# A minibinder against an Intestinibaculum porci flavodoxin-like protein

The target is the flavodoxin-like domain-containing protein of Intestinibaculum porci.

Target sequence: MSKTIVTYFSATGTTRRVAEKLAQEKQTDILEIKPVIPYTNEDINWQDNESRANREGRDQVEVAMEPLDIRDYDDIYVGFPIWWYTAPRIIFSFFKTHDFSNKTVHLFATSGGSSIQRAQQDLSKAFPQVKIVDAKRY

Starting binder sequence: MEEELRRELEEELEEAREEGETLKVLALEAVRDMRFDGGNWAERKKRYGEDAKTIDNIIRDIFFE

Computed backbone of the complex, before any changes:
């Protein structure tokens, strides 16, 4: 039997709520993908082109994250808000710093309007060795 | 990368216009102006009057949650 976990990054709580519902429906464990330095409201201010989130995306920053233990899971759900049509840089850090060998990955994302397709393309291009099998926008 | 993001924004803007989503159209135009065309929110929001907060919230929902 494969073992499934839901993982997610959330800055404002919207993705957290979706991830919690998904984990409950599938009766799985859930873990938060956490940056070492949490985001503040000023960090995610779209009105400021020089806010942390805008700079991280523009400069493709490697965001430090608290490590997760996913070793015992075969199916990994990875959830995030869409930031500027793609995944937040912390998601790239998650894929770079953890071993996804022999695991399947399911992407999910939250947005009031943006598609998940570009995020899936960007992650697949950066990590062609990771088996990303689907992507769903809530 | 930046050309692809602009193209995706323009496609979403066209869809919003076709669906008659007036406030979303204004939100996407504001983002285009600020992200790609050198605009600033302080000047642009004067155009929106009482709708400025709603437009700001729509942008946050689309691009940051």
């Amino acid at each position: 039997m494969s073992k499934t976990i839901v993982t997610y990054f959330s800055a404002t709580g919207t993705t957290r709520r979706v991830a919690e519902k998904l984990a409950q429906e599938k009766q799985t464990d859930i873990l938060e993908i956490k940056p070492v330095i949490p985001y503040t409201n000023e960090d995610i201010n779209w009105q400021d082109n020089e806010s942390r989130a805008n700079r991280e995306g523009r400069d493709q920053v490697e965001v430090a994250m608290e490590p997760l233990d996913i070793r015992d899971y075969d199916d990994i759900y990875v959830g995030f808000p869409i930031w500027w049509y793609t995944a937040p840089r912390i998601i790239f850090s998650f894929f770079k710093t953890h071993d996804f060998s022999n695991k399947t990955v399911h992407l999910f994302a939250t947005s009031g309007g943006s598609s998940i397709q570009r995020a899936q393309q960007d992650l697949s291009k950066a990590f062609p060795q990771v088996k990303i099998v689907d992507a769903k926008r809530y | 990368m930046e050309e692809e993001l602009r193209r995706e924004l323009e496609e979403e803007l066209e869809e919003a216009r076709e669906e008659g989503e007036t406030l979303k159209v204004l939100a996407l135009e504001a983002v285009r102006d600020m992200r790609f065309d050198g605009g600033n929110w302080a000047e642009r929001k004067k155009r929106y009057g009482e709708d400025a907060k709603t437009i700001d919230n729509i942008i946050r929902d689309i691009f940051f949650e």

Every structure and binding effect described here is predicted by computation, not measured.

Round 1. The starting binder, the first template, receives D to I at position 56 and E to N at position 65. Predicted outcome: loss of affinity. In the template, D56 of helix 4 hydrogen bonds to the target's W46 and Q47, while the terminal E65 only grazes the target around T12, T14 and T110. The variant cannot be placed with confidence. Isoleucine cannot make the aspartate's side-chain hydrogen bonds, which may account for the loss.

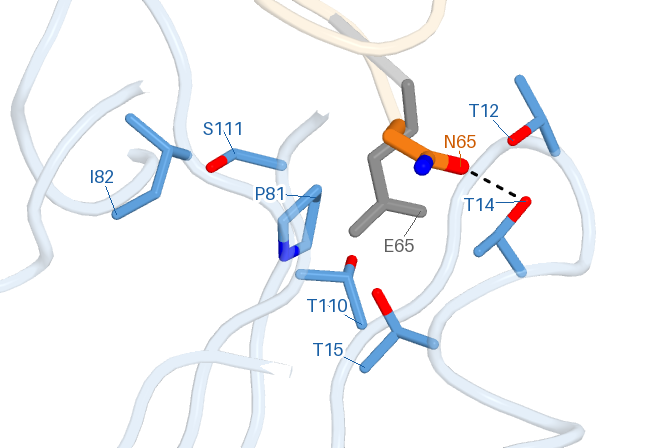
E to N at binder position 65 near target T12, T14 and T110, with the old side chain gray, the new one orange and target residues blue. In every panel, a dashed line is a polar contact in that particular model; some don't hold up in repeat predictions, and the text doesn't count them.

Round 2. Were the binder to take on I to L at position 62 and E to Q at position 65, the predicted result would be improved binding. Q65 settles against the target's T14, T110 and S111 and hydrogen bonds to T110, with backbone-mediated bonds to T12 and S111. L62 meets target G113 and keeps the backbone bond to S114, but not to S111. Binder F64 loses its bond to target W83 and reaches N45, A53 and N54. A neutral amide, able to both donate and accept hydrogen bonds, plausibly suits this hydroxyl-rich site better than a carboxylate. The variant becomes the template.

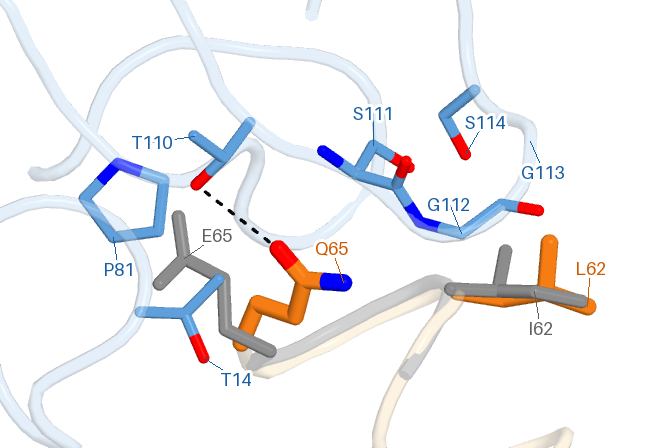
E to Q at binder position 65 and I to L at position 62, with target T14, T110, S111, G113 and S114.

Round 3. Here D to E at position 56, with Q to W at position 65, sharply lowers predicted binding. No reliable bound arrangement emerges. The longer acid may misalign the hydrogen bond to target W46, and an indole may be too bulky for the glutamine's place beside target T110 and S111.

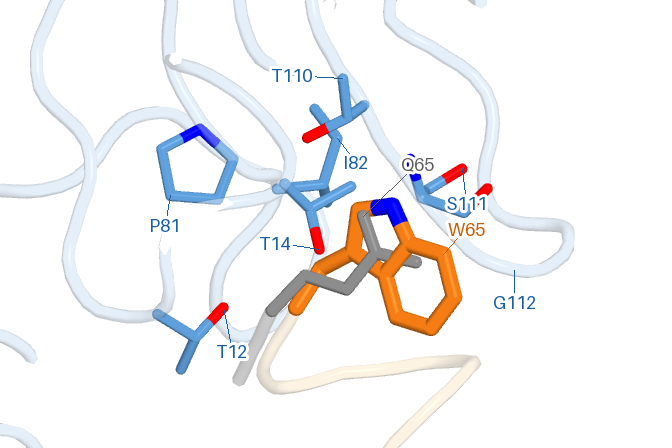
Q to W at binder position 65, among target T12, T14, T110 and S111.

Round 4. The pairing of V to I at position 31 and R to Y at position 35 is evaluated for binding, and the computed call is unfavorable. Both helix 2 positions still touch the target's W84, but residue 31 exchanges target W46 for Y85. Although contacts appear elsewhere, binder E4 loses its salt bridge to target R118, and binder E8 and E12 release target Y85. The altered side chains may shift the binder at the expense of helix 1.

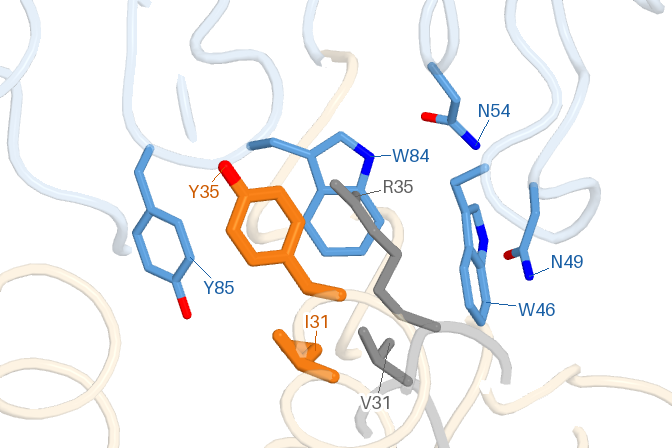
V to I at binder position 31 and R to Y at position 35, with target W46, W84 and Y85.

Round 5. Think of E to L at position 12, with Q to Y at position 65, as a large downgrade to predicted binding. The modelled complex is too uncertain to interpret. Leucine cannot reproduce the hydrogen bond from E12 to target Y85, and tyrosine may fit poorly where glutamine bonds to target T110 and S111.

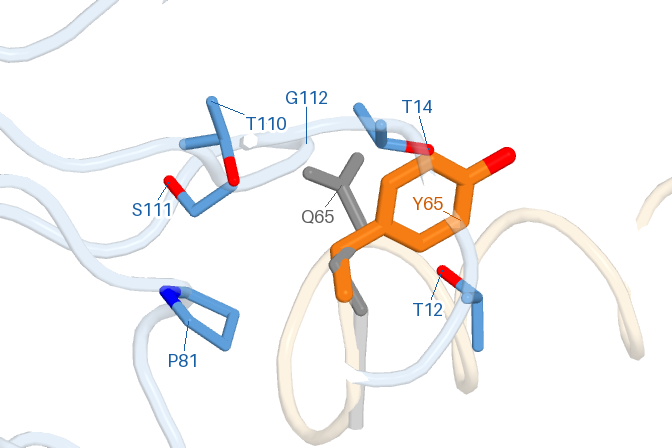
Q to Y at binder position 65, beside target T12, T14, T110 and S111.

Round 6. Combining R to K at position 60 with F to E at position 64 severely compromises predicted affinity. In the template, R60 rests on the target's W46, and F64, in the terminal loop, nestles among the target's N45, W46, A53, N54, W83 and W84. The variant has no dependable placement. Putting a charge into this tryptophan-lined pocket seems a likelier cause than exchanging one basic residue for another.

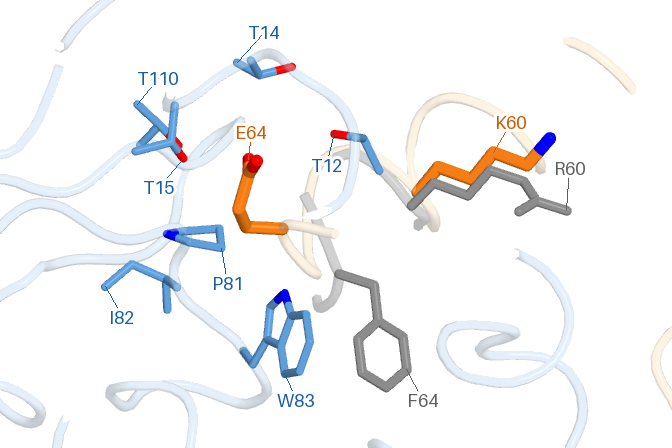
F to E at binder position 64 and R to K at position 60, laid onto the template's pose, with target T14, P81, I82 and W83.

Round 7. The edits are F to V at position 64 and Q to D at position 65. Predicted outcome: a large loss of affinity. How this variant would dock is unresolved. Valine is hydrophobic but probably too small to fill the phenylalanine's pocket, while aspartate returns a charge, on a shorter side chain, to the site by target T110 and S111.

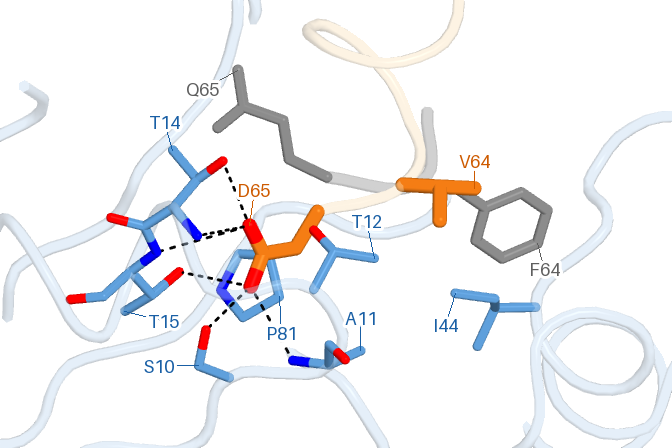
Q to D at binder position 65 and F to V at position 64, with target T12, T14, I44 and P81.

Round 8. Were the binder to adopt M to I at position 34 and R to K at position 60, modelled binding would be about the same. I34 in helix 2 preserves the methionine's packing against target W46 and Q47 and its backbone bond to N49. K60 only brushes target W46, where arginine lies against it, while binder R35 gains a backbone bond to target N49 and binder F64 reaches target I44. Small gains and losses may cancel. Neither edit is kept.

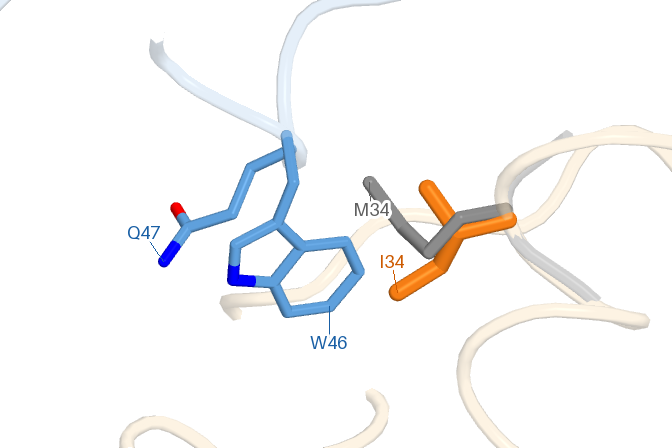
M to I at binder position 34, next to target W46 and Q47.

Round 9. Here E to D at position 12, with L to I at position 62, raises predicted binding. D12 in helix 1 keeps the hydrogen bond to target Y85 and now also lies against that residue, perhaps because the shorter acid draws it closer. The restored I62 gives up contact with target G113 but recovers the backbone bond to S111 alongside that to S114. Either edit could supply the gain, and both enter the template.

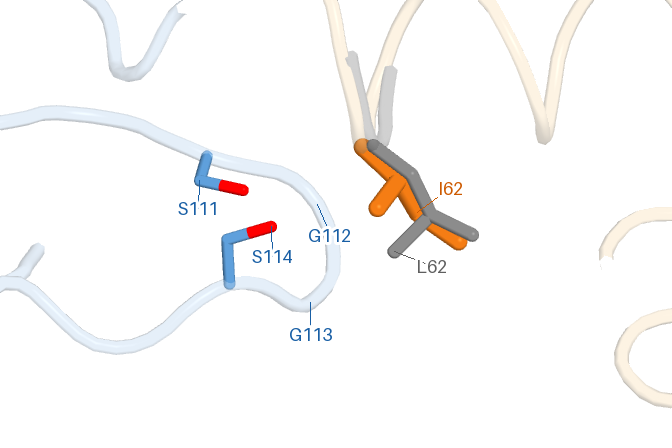
L to I at binder position 62, along target S111, G112, G113 and S114.

Round 10. For L to R at position 5 together with V to E at position 31, the computed call on binding is strongly unfavorable. L5 in helix 1 scarcely reaches the target's W84 and Y85. Arginine contacts both, but brings its positive charge close to target R118. E31 stays against target W84 and loses W46. Charge repulsion and the cost of stripping water from a carboxylate are both plausible penalties.

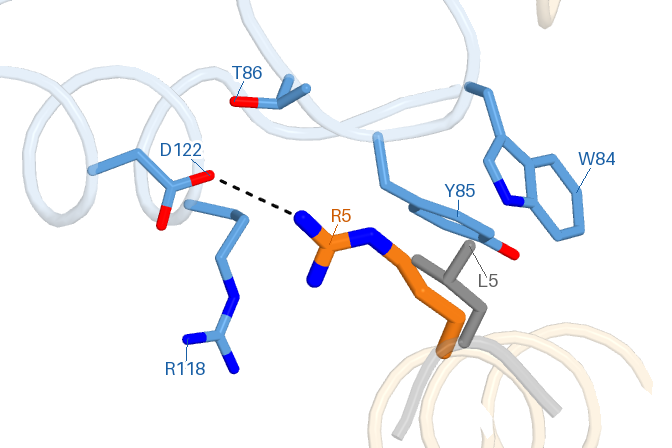
L to R at binder position 5, with target W84, Y85 and R118.

Round 11. Think of E to F at position 8, with F to L at position 63, as a major downgrade to expected binding. F8 touches the target's Y85 and R118 but cannot form the glutamate's salt bridge, and binder E4 loses its own bridge to R118. L63, at the end of helix 4, retains target W84 but trades Y85 for W46. Hydrogen bonds from binder I62 to target S111 and from binder Q65 to target T110 also disappear. The new packing apparently cannot repay these losses.

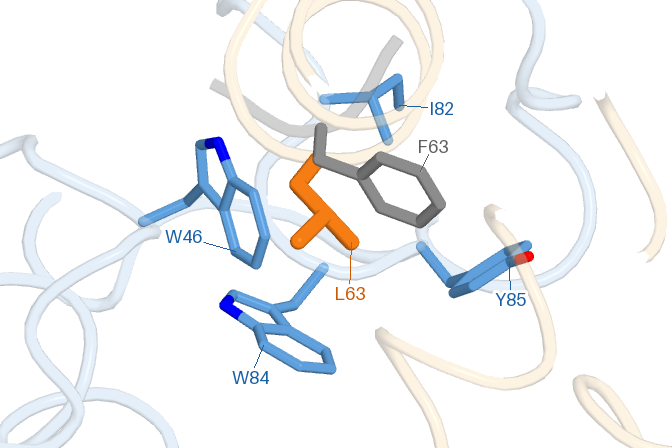
F to L at binder position 63, amid target W46, I82, W84 and Y85.

Round 12. Combining M to I at position 34 with I to V at position 59 boosts predicted affinity. I34 engages the target's W46, Q47 and N49 as methionine does, and V59 in helix 4 stays against W46, so the contacts do not explain the gain. The neutral result of round 8, which also includes I34, hints at a role for valine, but the partner edit and template differ. Both edits join the template.

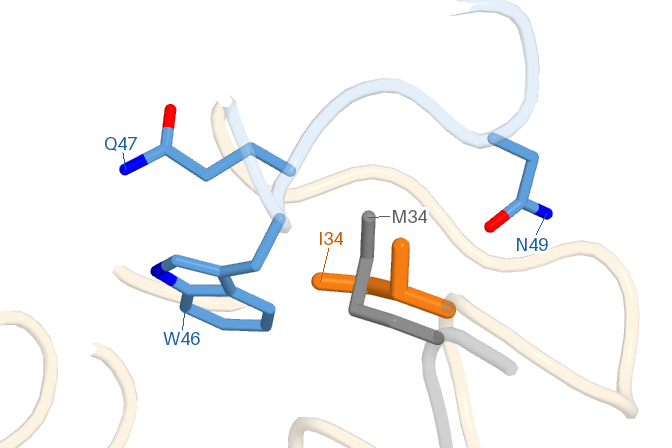
M to I at binder position 34, with target W46, Q47 and N49.

Round 13. The edits are E to Q at position 8 and D to L at position 33. Predicted outcome: loss of affinity. Q8 still leans on target Y85 but forfeits the salt bridge to R118, while residue 33 has no lasting contact with the target in either form. As in round 11, the missing negative charge at position 8 is a likely cause, though an effect of L33 on the binder's fold remains possible.

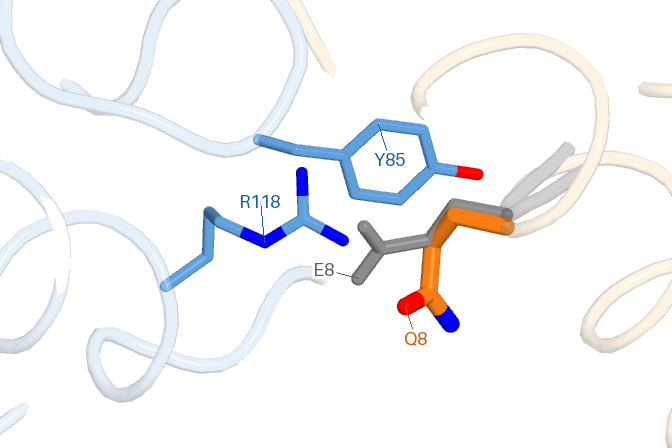
E to Q at binder position 8, beside target Y85 and R118.

Round 14. Were the binder to take on V to I at position 31 and R to M at position 60, the expected result would be weaker binding. I31 keeps the target's W46 and W84 as neighbors, and M60 keeps W46. The main differences lie in the binder's tail, where F64 loses target N54 but regains a backbone bond to W83, and Q65 bonds differently to target T12 and loses its hydrogen bond to T110. These mixed changes offer no clear explanation.

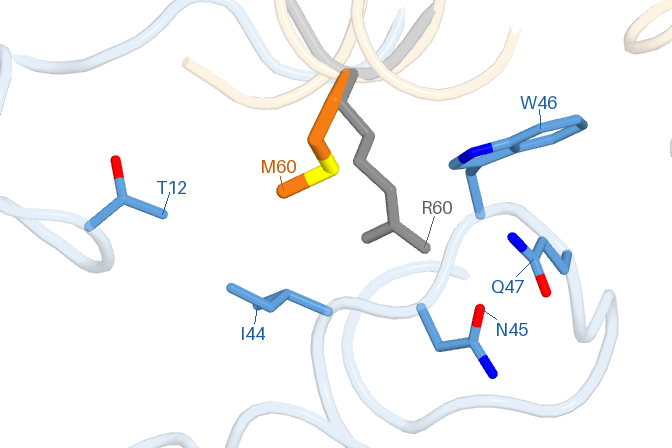
R to M at binder position 60, near target N45, W46 and Q47.

Round 15. Here E to Q at position 2, with V to L at position 59, greatly lowers computed binding. The variant yields no trustworthy complex. In the template, E2 merely skirts target R58, whereas V59 sits against target W46. Since both isoleucine and valine fit at position 59, leucine's different branching is a more plausible obstacle than its size.

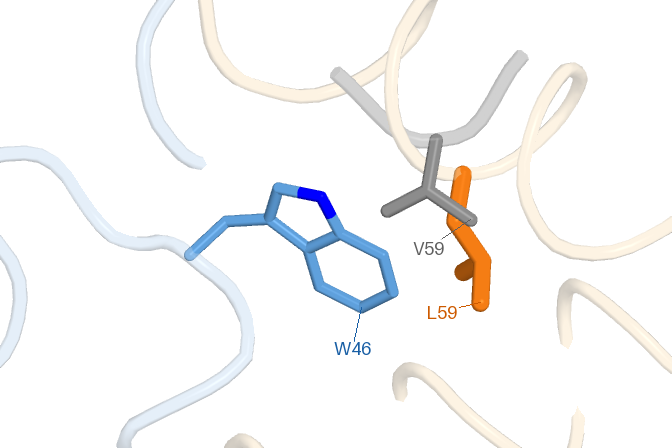
V to L at binder position 59, with target W46.

Round 16. When E to N at position 2 and F to Y at position 64 are evaluated together, the predicted effect on binding is strongly unfavorable. N2 loses a marginal contact with target R58. Y64 keeps most of the phenylalanine's packing and adds hydrogen bonds to target N54 and W84, and binder R35 also bonds to N54. The contacts thus fail to explain the result. Burying a hydroxyl may cost more than its bonds return.

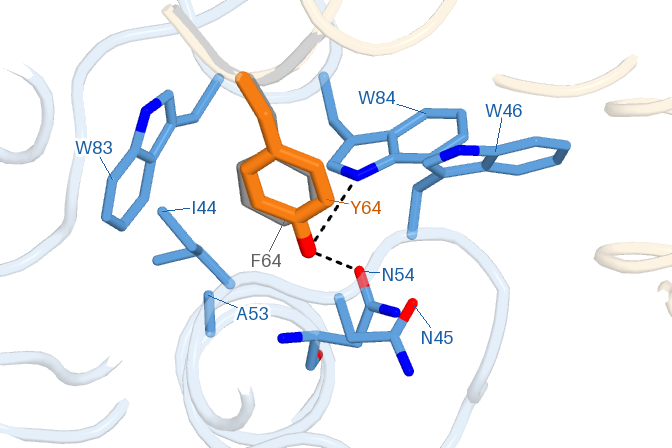
F to Y at binder position 64, among target W46, N54, W83 and W84.

Round 17. Think of L to A at position 5, with V to I at position 31, as a downgrade to modelled binding. A5 still touches target Y85, as leucine does, but I31 loses target W46 and keeps only W84. Backbone bonds from binder I34 to target N49 and from binder F63 to target W84 vanish, although binder E4 gains a salt bridge to target K125. I31 also features in the predicted losses of rounds 4 and 14, suggesting that valine fits better, though that edit is never tested alone.

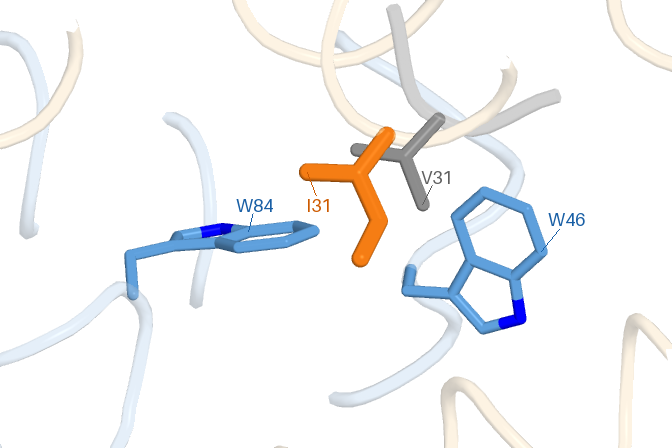
V to I at binder position 31, with target W46 and W84.

Round 18. Pairing L to I at position 5 with D to G at position 61 compromises predicted affinity. I5 touches target W84 as well as Y85, and G61 preserves the main-chain hydrogen bond to target G112, so no lost contact accounts for the outcome. Glycine's flexibility may loosen the end of helix 4, and isoleucine is less suited to a helix than leucine.

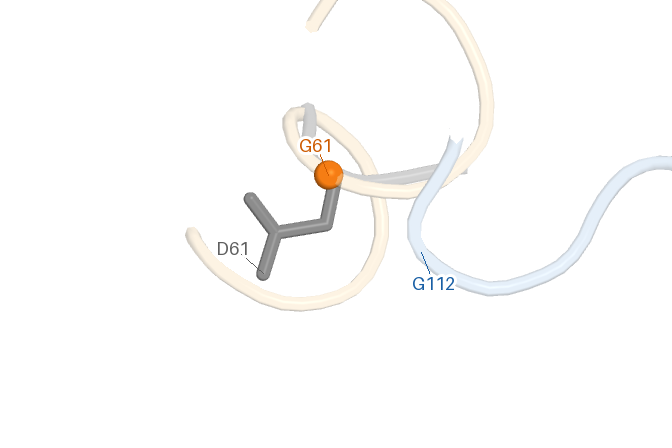
D to G at binder position 61, beside target G112.

Round 19. The edits are I to L at position 34 and D to Y at position 61. Predicted outcome: a large loss of affinity. L34 retains the contacts with target W46, Q47 and N49. Y61 keeps the main-chain bond to target G112 and also presses against it, while binder F64 loses target N54. Such modest changes do not explain so large a drop, although the tyrosine might crowd the target's loop.

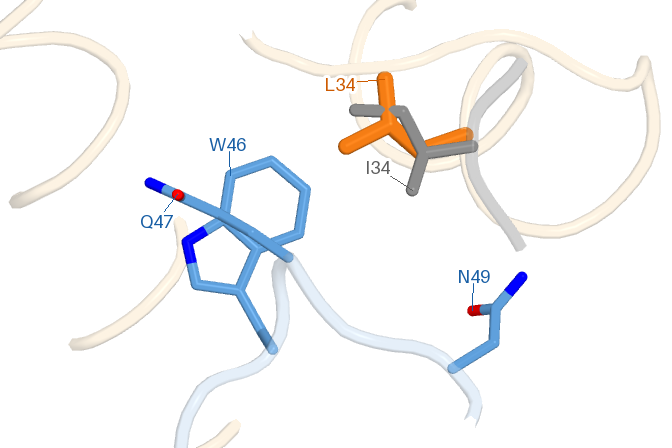
I to L at binder position 34, with target W46, Q47 and N49.

The best design overall is the template established in round 12. It carries E to D at position 12, M to I at position 34, I to V at position 59 and E to Q at position 65. Its predicted binding is far better than the starting binder's, and its interface is modelled with confidence.

Final binder sequence: MEEELRRELEEDLEEAREEGETLKVLALEAVRDIRFDGGNWAERKKRYGEDAKTIDNIVRDIFFQ

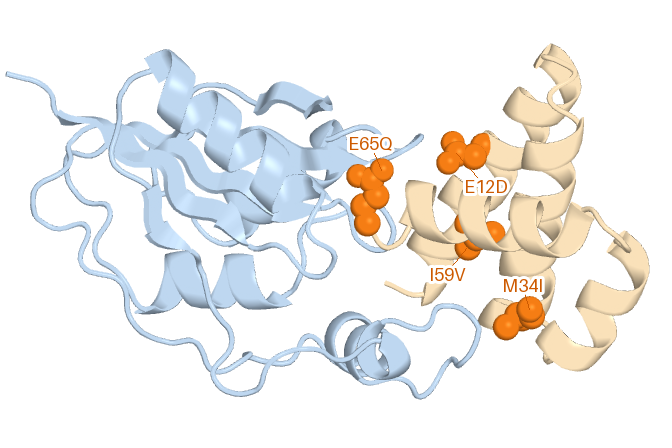
The whole final complex, with the target pale blue, the binder pale orange and the side chains that differ from the start as orange spheres.

The predictions favor a binder that fits closely around the target's aromatic residues, although every edit comes paired, so preferences at single positions are inferences. Phenylalanine is favored at binder position 64, among target W46, W83 and W84, and at position 63, against W84 and Y85. The binder's compact, branched V31, I34 and V59 surround target W46, supported by binder W41 and R60 and by hydrogen bonds from binder D56.

Around this core, the predictions favor acids at binder positions 4 and 8 to pair with target R118, leucine at 5 and aspartate at 12 against target Y85, and glutamine at 65 to bond with target T12, T110 and S111. Binder D61 and I62 hold the target's S111 to S114 loop through backbone hydrogen bonds.

The predictions disfavor an acid at binder position 31 or 64, a positive charge near target R118, loss of the acid at 8, and an aromatic or acidic residue at 65. Even conservative changes, such as isoleucine at 31, leucine at 59 or tyrosine at 64, accompany predicted losses, so neither chemical similarity nor added contacts assures a better design against this target.